How can a helical binder grip a surface made mostly of β-strands, where greasy side chains lie among charged ones and exposed backbone offers hydrogen bonds? That is the problem posed by this DUF3617 family protein from an Alphaproteobacteria bacterium.

Target sequence: MRKASMYALAGLVGLVTPAIAAPKLSGTYLFSQRTKCPDRDYTLVGNVTFHSKTKMAHSNFCAYSDPNSYACTILDNPYSNDDQSLMMFGETSNVFYAKTHGFATAASFTGANKTTQCIWSGTLTSSEVERARN

The starting design is a 91-residue minibinder: DEKLKKIKKKLSAIQQNYINKIVDYVMSGGGGSSDDKKNALFKESKEEFKKELKELREELKKIPKEELKSKEDKELRDQLKKNIDNQLNQL

Computed backbone of the complex, before any changes:
């Protein structure tokens, strides 16, 4: 309450920031995530395709504990995002975007779950941008 | 619709549990290329996931699309159905 009172005008300014608050996440991205928990340390590597009309993410990735211990799968999940957060795989992350012409060309994300004591960080890189580099 | 939101939450939970089981499997030294130890433990996790998805699909069928009032709820039902069906077809 007191903090909200101190920032009331700033909150109103935030309410007038329209559709440019979240860059568009659509299309296929190279995906990686490192997750560390007290009993787990693993990496997910693969790709994710965001279908922005349905808000569904289709991912094809492998989970690695080391280069020789991995398993791969395909998963469809709902996702959502705004200018500061990304919900994916049932977890919410803080996100920072790189943009070109209003599209997210890359993103980095981090998060933590206090119940599981897991922390994670990861990246998304647009496949179109990656191909252009090569 | 509250029933659709519950199904959406269950789907997310089922998927998270599947990921956790894959991670547990690889952390125990399983996986890699197509060897036999990878095959057995991974198949068990996949079959459990399939069973849970089929049960959730039956829950979704109990919500006729005709009973949904908003366009958003009808779209969510279609999304959930397509997601579950596609996931099952690829597992």
């Amino acid at each position: 309450m007191r903090k909200a009172s101190m920032y009331a005008l700033a909150g109103l300014v935030g309410l007038v920031t329209p559709a440019i608050a979240a860059p568009k996440l659509s299309g296929t991205y190279l995906f990686s995530q490192r997750t560390k928990c007290p009993d787990r340390d693993y990496t997910l590597v693969g790709n994710v395709t965001f279908h922005s009309k349905t808000k569904m993410a289709h991912s094809n990735f492998c989970a690695y504990s080391d280069p020789n211990s991995y398993a791969c799968t395909i998963l469809d999940n709902p996702y959502s995002n705004d200018d500061q957060s990304l919900m994916m795989f049932g977890e919410t992350s803080n996100v920072f975007y790189a943009k070109t012409h209003g599209f997210a060309t890359a993103a980095s994300f981090t998060g933590a779950n206090k119940t599981t004591q897991c922390i994670w960080s990861g990246t998304l890189t647009s496949s179109e941008v990656e191909r252009a580099r090569n | 619709d509250e029933k659709l939101k519950k199904i959406k939450k269950k789907l997310s939970a089922i998927q998270q549990n599947y990921i956790n089981k894959i991670v547990d499997y690889v952390m125990s030294g399983g996986g890699g290329s197509s060897d036999d130890k990878k095959n057995a433990l991974f198949k068990e996790s996949k079959e459990e996931f399939k069973k849970e998805l089929k049960e959730l699909r039956e829950e979704l069928k109990k919500i006729p699309k005709e009973e949904l009032k908003s366009k958003e709820d009808k779209e969510l039902r279609d999304q959930l159905k397509k997601n579950i069906d596609n996931q099952l077809n690829q597992l």

Every structure here is predicted, and every verdict on binding is computed from those structures rather than measured. Each variant is built on the incumbent, the best design so far, and compared with it.

## Lys82Leu

The binder's Lys82, in helix 3, has no steady contact with the target. What happens if it becomes leucine? The predicted effect is positive, and this variant becomes the incumbent. Leu82 packs against target Thr54, probably giving the helix a nonpolar foothold that the flexible, charged lysine does not.

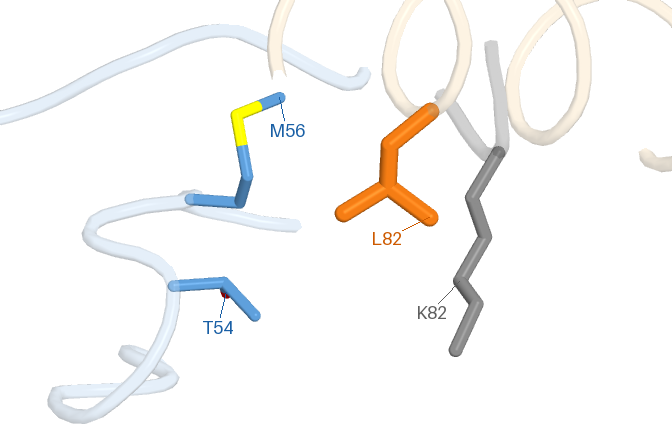
Lys82Leu beside target Thr54 and Met56, with the old side chain gray, the new one orange and target residues blue. The close-ups each come from a single predicted structure, whose polar contacts are dashed; the text counts only contacts that most of the models share.

## Gln16Glu

In binder helix 1, Gln16 hydrogen-bonds to the backbone of target Phe89. Does an acid here matter? The prediction hardly moves, so the incumbent stays. Glu16 sits near the like charge of target Glu91, which suggests this spot is peripheral enough to tolerate the mismatch.

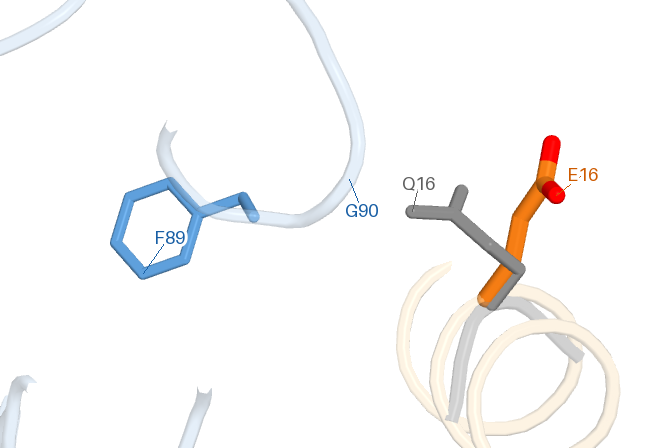
Gln16Glu with target Phe89 and Gly90.

## Tyr18Leu, Gln79Glu and Leu91Gln

The binder's Tyr18 packs against and hydrogen-bonds to target Thr73, its Gln79 rests on target Met56 and Pro78, and its terminal Leu91 grazes Thr73 and Ile74. How does swapping all three fare? The variant comes out far behind in the prediction. Leu18 and Glu79 only brush the target, and Gln91 has no steady partner. Losing the tyrosine's ring and hydroxyl is a plausible cause, though not an isolated one.

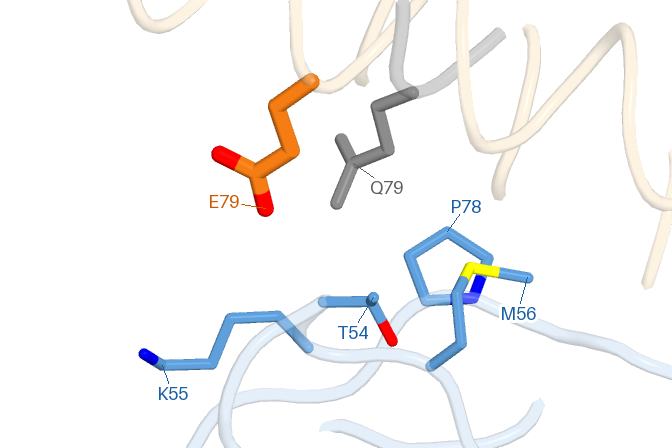
Gln79Glu with target Thr54, Lys55, Met56 and Pro78.

## Val23Gln and Met27Asn

Along binder helix 1, Val23 lies against target Arg40 and Tyr42, and Met27 against Ser65. Can amides take their places? This variant is far less likely to bind, by the model, which cannot place it on the target with confidence. The patch probably needs nonpolar cover, since amides are costly to bury without partners.

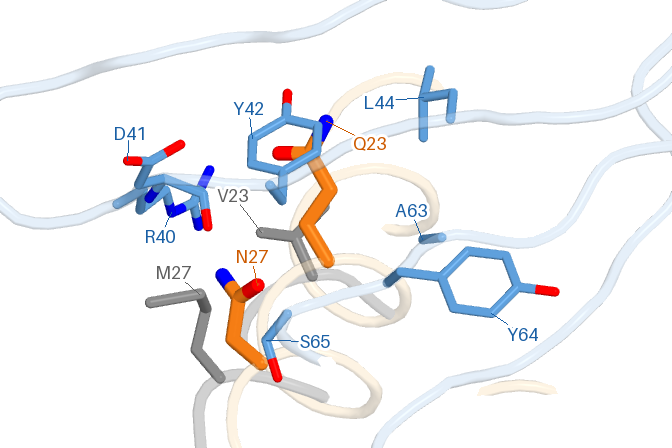
Val23Gln and Met27Asn, laid onto the earlier design's pose, near target Arg40, Tyr42 and Ser65.

## Val23Leu

What if the binder's Val23, against target Arg40 and Tyr42, grows but stays aliphatic? The predicted effect is neutral, and valine remains. Leucine meets the same target residues, so an extra carbon apparently fits without adding much.

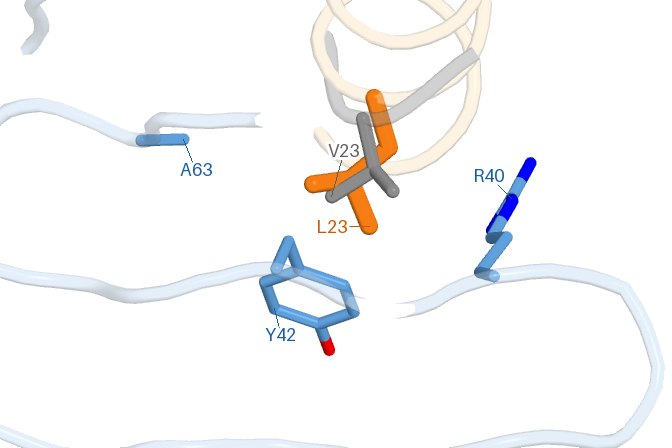
Val23Leu with target Arg40, Tyr42 and Ala63.

## Gln90Asn and Leu91Arg

In the binder's tail, Gln90 packs against target His58 and Ile74, while Leu91 skims Thr73 and Ile74. What do a shorter amide and a positive charge do? The pair comes out ahead in the prediction and is carried forward. Asn90 keeps Ile74 and hydrogen-bonds to target Asp76, whereas Arg91 only grazes Ile74. The new bond may explain the gain, but the swaps are not separated.

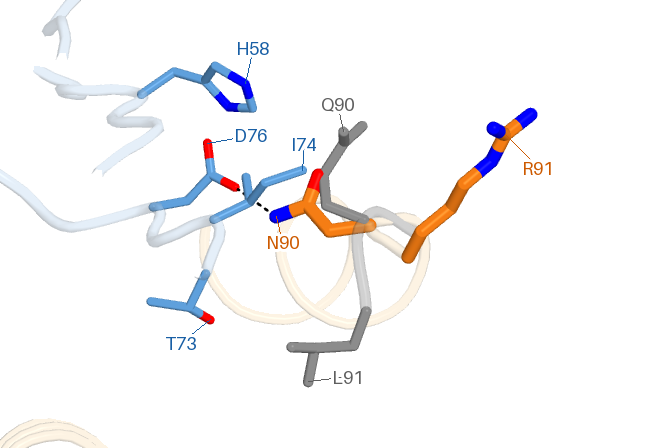
Gln90Asn and Leu91Arg with target His58, Thr73, Ile74 and Asp76.

## Asn20Ser

The binder's Asn20, in helix 1, both packs against and hydrogen-bonds to target Arg40. Will serine do? The variant draws level in the prediction and is not kept. Ser20 preserves the hydrogen bonding without the packing, which seems to cost little.

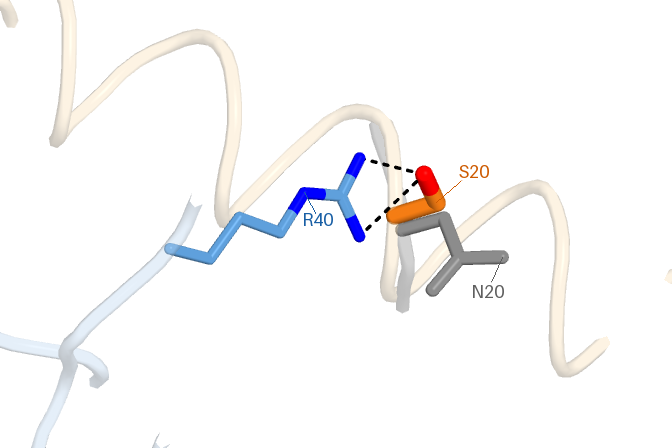
Asn20Ser with target Arg40.

## Gln16Arg, Tyr18Gln and Arg91Leu

The binder's Gln16 now only brushes target Phe89 and Gly90, its Tyr18 holds Thr73, and its Arg91 skims Ile74. What comes of changing them together? The predicted effect is strongly negative. Arg16 gains a salt bridge to target Glu91 and a bond to the Phe89 backbone, but Gln18 and Leu91 have no steady contacts. Suspicion again falls on losing Tyr18, although both variants that remove it also change position 91.

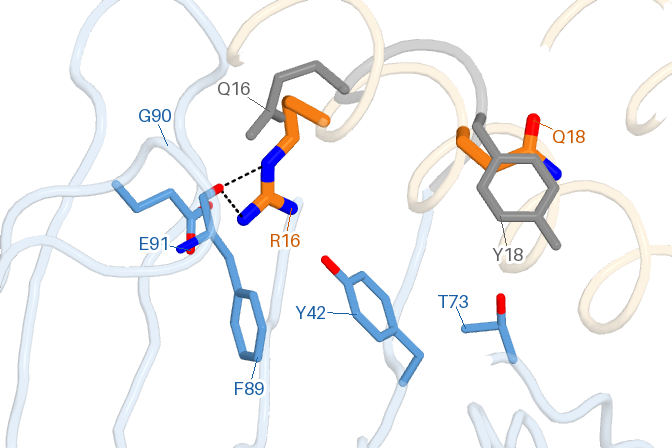
Gln16Arg and Tyr18Gln with target Thr73, Phe89 and Glu91.

## Gln15Ser

Gln15 of binder helix 1 lies on target Leu75 and hydrogen-bonds to the Asp76 backbone. Can a smaller polar residue serve? By the model, the variant is much less likely to bind. Ser15 makes the same contacts, so these alone do not explain the drop. Binder helix 3 loses contacts with target Thr54, Ile74 and Asp76, hinting that the short side chain changes how the binder sits.

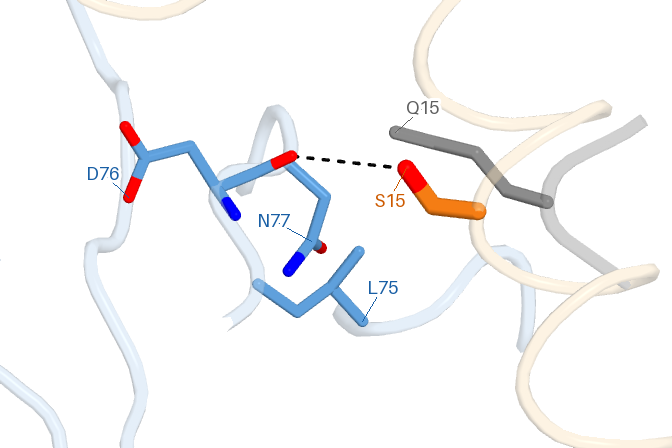
Gln15Ser with target Leu75, Asp76 and Asn77.

## Val23Trp

Is there room for tryptophan where the binder's Val23 meets target Arg40 and Tyr42? This variant falls behind in the prediction. Trp23 keeps both partners and reaches target Ala63, but the binder's Asn20 loses part of its hold on Arg40, and its Gln15 leaves Leu75. Since leucine is tolerated, the larger ring may be nudging helix 1 out of place.

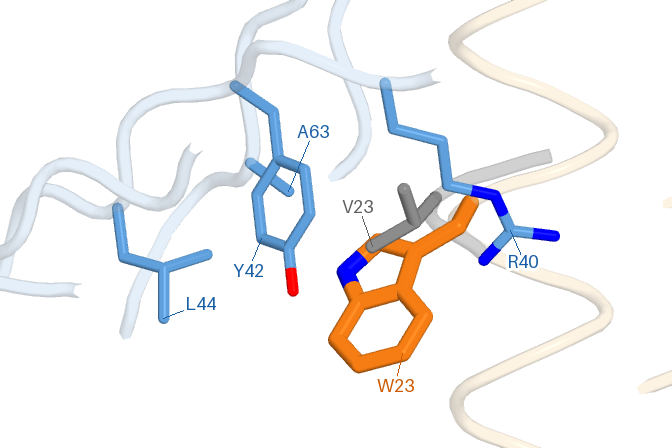
Val23Trp with target Arg40, Tyr42 and Ala63.

## Tyr25Phe and Asn90Leu

The binder's Tyr25 rests on target Ala71, and its Asn90 touches Ile74 and bonds to Asp76. What if both become less polar? The predicted effect is negative. Phe25 still meets Ala71, while Leu90 packs against His58 and Ile74 but cannot bond to Asp76. That missing bond is the likelier, though unproven, cause.

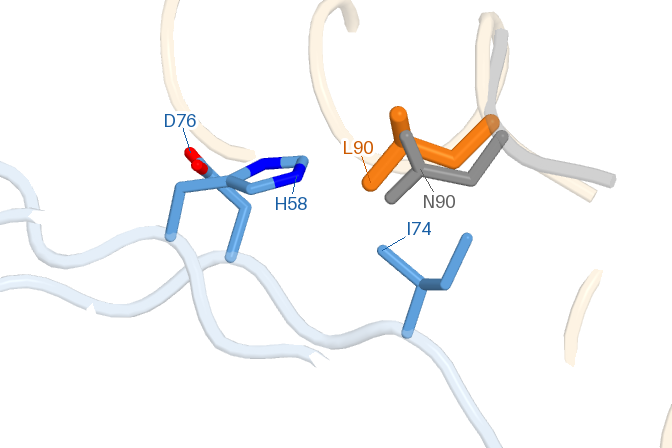
Asn90Leu with target His58, Ile74 and Asp76.

## Asn20Phe, Phe42Leu and Asn83Gln

The binder's Asn20 engages target Arg40, its Phe42 in helix 2 touches Ala71, and its Asn83 in helix 3 meets Met56 and the Asp76 backbone. How does a swap in each helix play out? The variant is more likely to bind, by the model, and becomes the incumbent. Phe20 packs against Arg40 without hydrogen bonds, and Leu42 retains Ala71. Gln83 keeps the old contacts and extends to target Asn77 and Pro78. Its longer reach may help, as may a ring beside arginine, but neither can claim the credit alone.

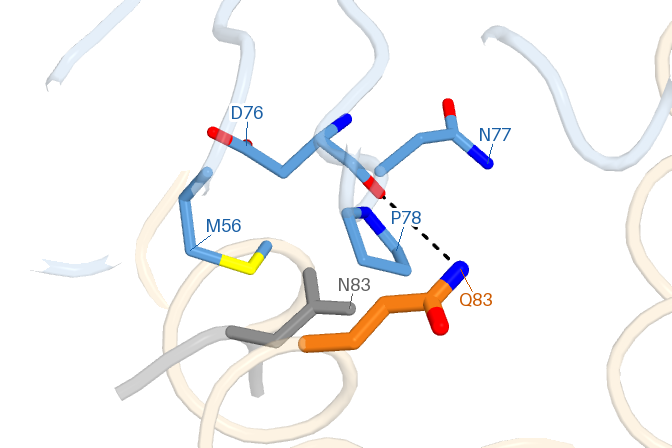
Asn83Gln with target Met56, Asp76, Asn77 and Pro78.

## Ser33Lys and Gln83Arg

The binder's loop residue Ser33 has no steady partner, while its Gln83 touches target Met56, Asn77 and Pro78 and bonds to the Asp76 backbone. What do positive charges bring? The variant comes out behind in the prediction. Lys33 just grazes target Tyr70, and Arg83 loses Asn77 and the backbone bond, suggesting that an amide fits there better.

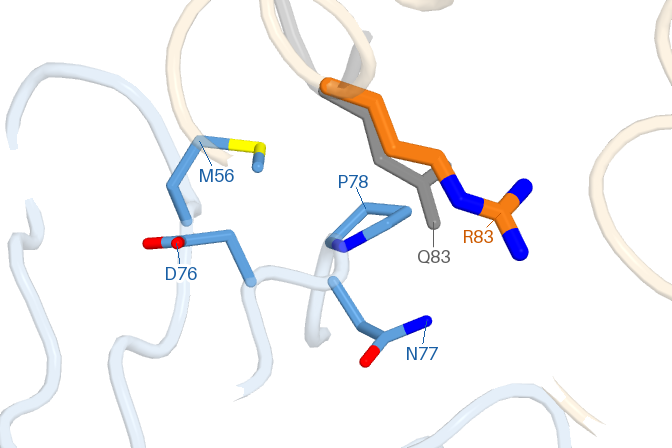
Gln83Arg with target Met56, Asp76, Asn77 and Pro78.

## Met27Ala, Ile84Leu and Asn86Leu

The binder's Met27 covers target Arg40 and Ser65, its Asn86 touches Asp76, and its Ile84 has no steady target contact. What is the net result of these swaps? The predicted effect is negative. Ala27 scarcely reaches Ser65, Leu84 stays off the interface, and Leu86 turns to target Thr54 and Met56. Its new packing may not repay the lost contacts of methionine and asparagine.

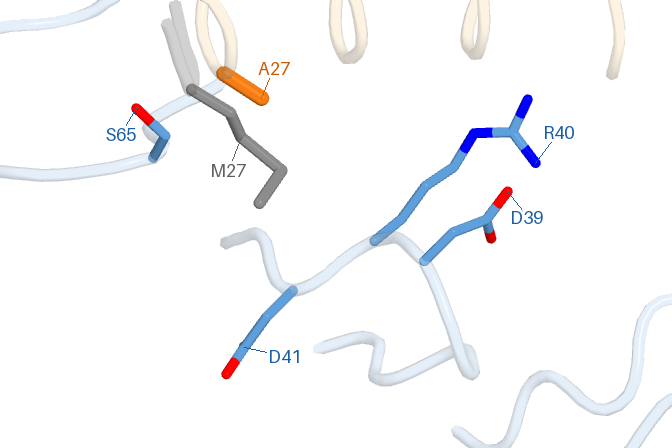
Met27Ala with target Asp39, Arg40, Asp41 and Ser65.

## Val26Pro

Late in binder helix 1, Val26 packs against target Ser69, Tyr70 and Ala71, and its backbone bonds to Ser65. How does proline fare? The model finds this variant less likely to bind. Pro26 has no steady contact, and the binder's Val23, Met27 and Gly32 lose contacts too. Lacking a backbone NH, proline probably distorts the end of the helix.

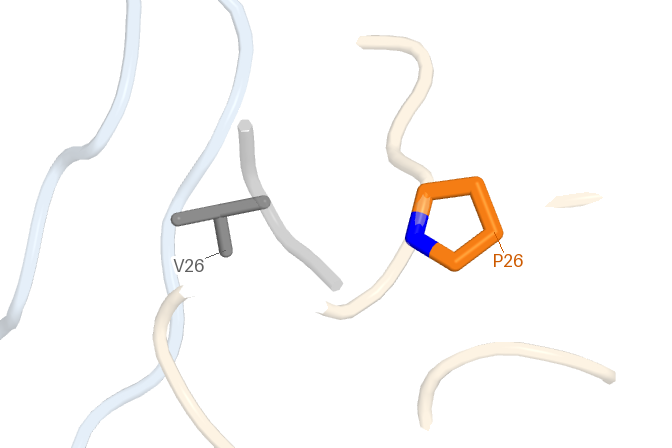
Val26Pro, with the old binder laid onto the new pose and no target residue close enough to draw.

## Phe20Gly, Gly32Ser and Asn90Glu

The binder's Phe20 lies on target Arg40, its Gly32 pairs backbone to backbone with Tyr70, and its Asn90 meets Ile74 and Asp76. What follows from replacing them? The variant lands behind in the prediction. Gly20 offers Arg40 only a backbone bond, Ser32 merely brushes target Asn68, and Glu90 brings negative charge close to Asp76. Repulsion and lost packing could both contribute.

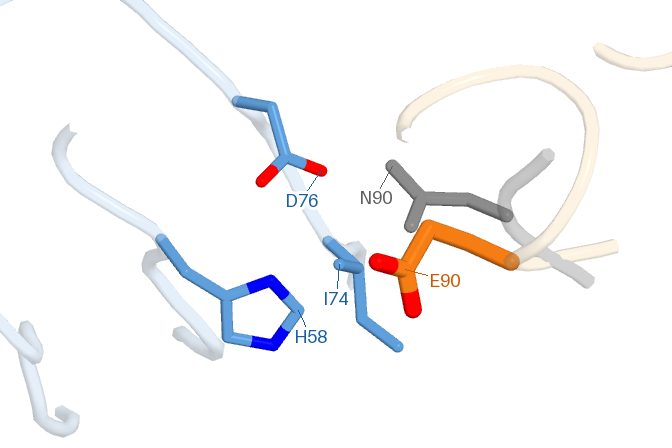
Asn90Glu with target His58, Ile74 and Asp76.

## Gly32Asn

Does the binder's loop need Gly32 and its backbone bond to target Tyr70? With asparagine there, the prediction is essentially unchanged, and the incumbent stands. Asn32 packs against target Asn68 and Ser69, and the binder's Val26 gains a backbone bond to Ser69, perhaps offsetting the lost pairing.

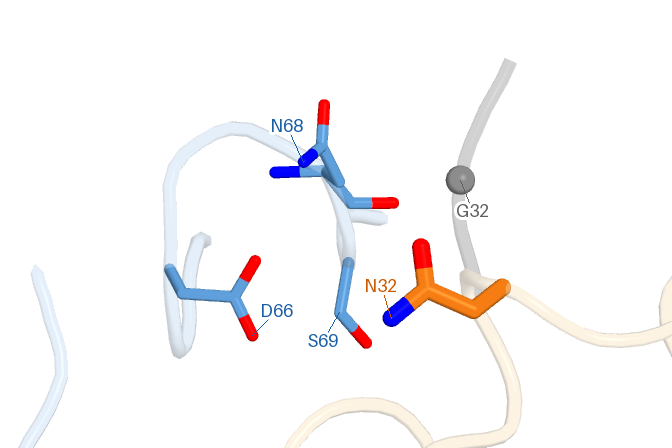
Gly32Asn, with the old binder laid onto the new pose, near target Asp66, Asn68 and Ser69.

## What this target asks for

The best design carries Asn20Phe, Phe42Leu, Lys82Leu, Asn83Gln, Gln90Asn and Leu91Arg. It comes out far ahead of the start in the prediction, with a confidently modelled interface.

Final sequence: DEKLKKIKKKLSAIQQNYIFKIVDYVMSGGGGSSDDKKNALLKESKEEFKKELKELREELKKIPKEELKSKEDKELRDQLKLQIDNQLNNR

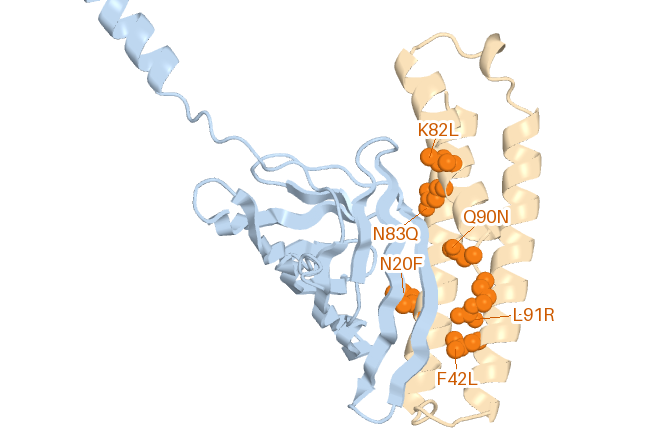
The final complex, with the target pale blue, the binder pale orange and side chains that differ from the start as orange spheres.

On binder helix 1, the predictions favor glutamine at 15 against target Leu75, and probably tyrosine at 18 on Thr73. Around target Arg40, Tyr42 and Ser65, they favor nonpolar cover: valine or leucine at 23 and, less certainly, phenylalanine at 20 and methionine at 27. The binder's Asp24 salt bridge to Arg40 and its Val26 on target Ser69 to Ala71 complete this side.

On binder helix 3 and the tail, they favor leucine at 82 beside target Thr54 and Met56, with neutral amides at 83, 87 and 90 bonding to the target strand around Asp76. The evidence for 83 and 90 comes from combined swaps, and 87 is never varied. Binder positions 16 and 32 tolerate some change.

The predictions argue against serine at binder position 15, tryptophan at 23, proline at 26, and amides at 23 and 27 together. More tentatively, they disfavor removing Tyr18, placing arginine at 83, or putting leucine or an acid at 90, next to the target's Asp76.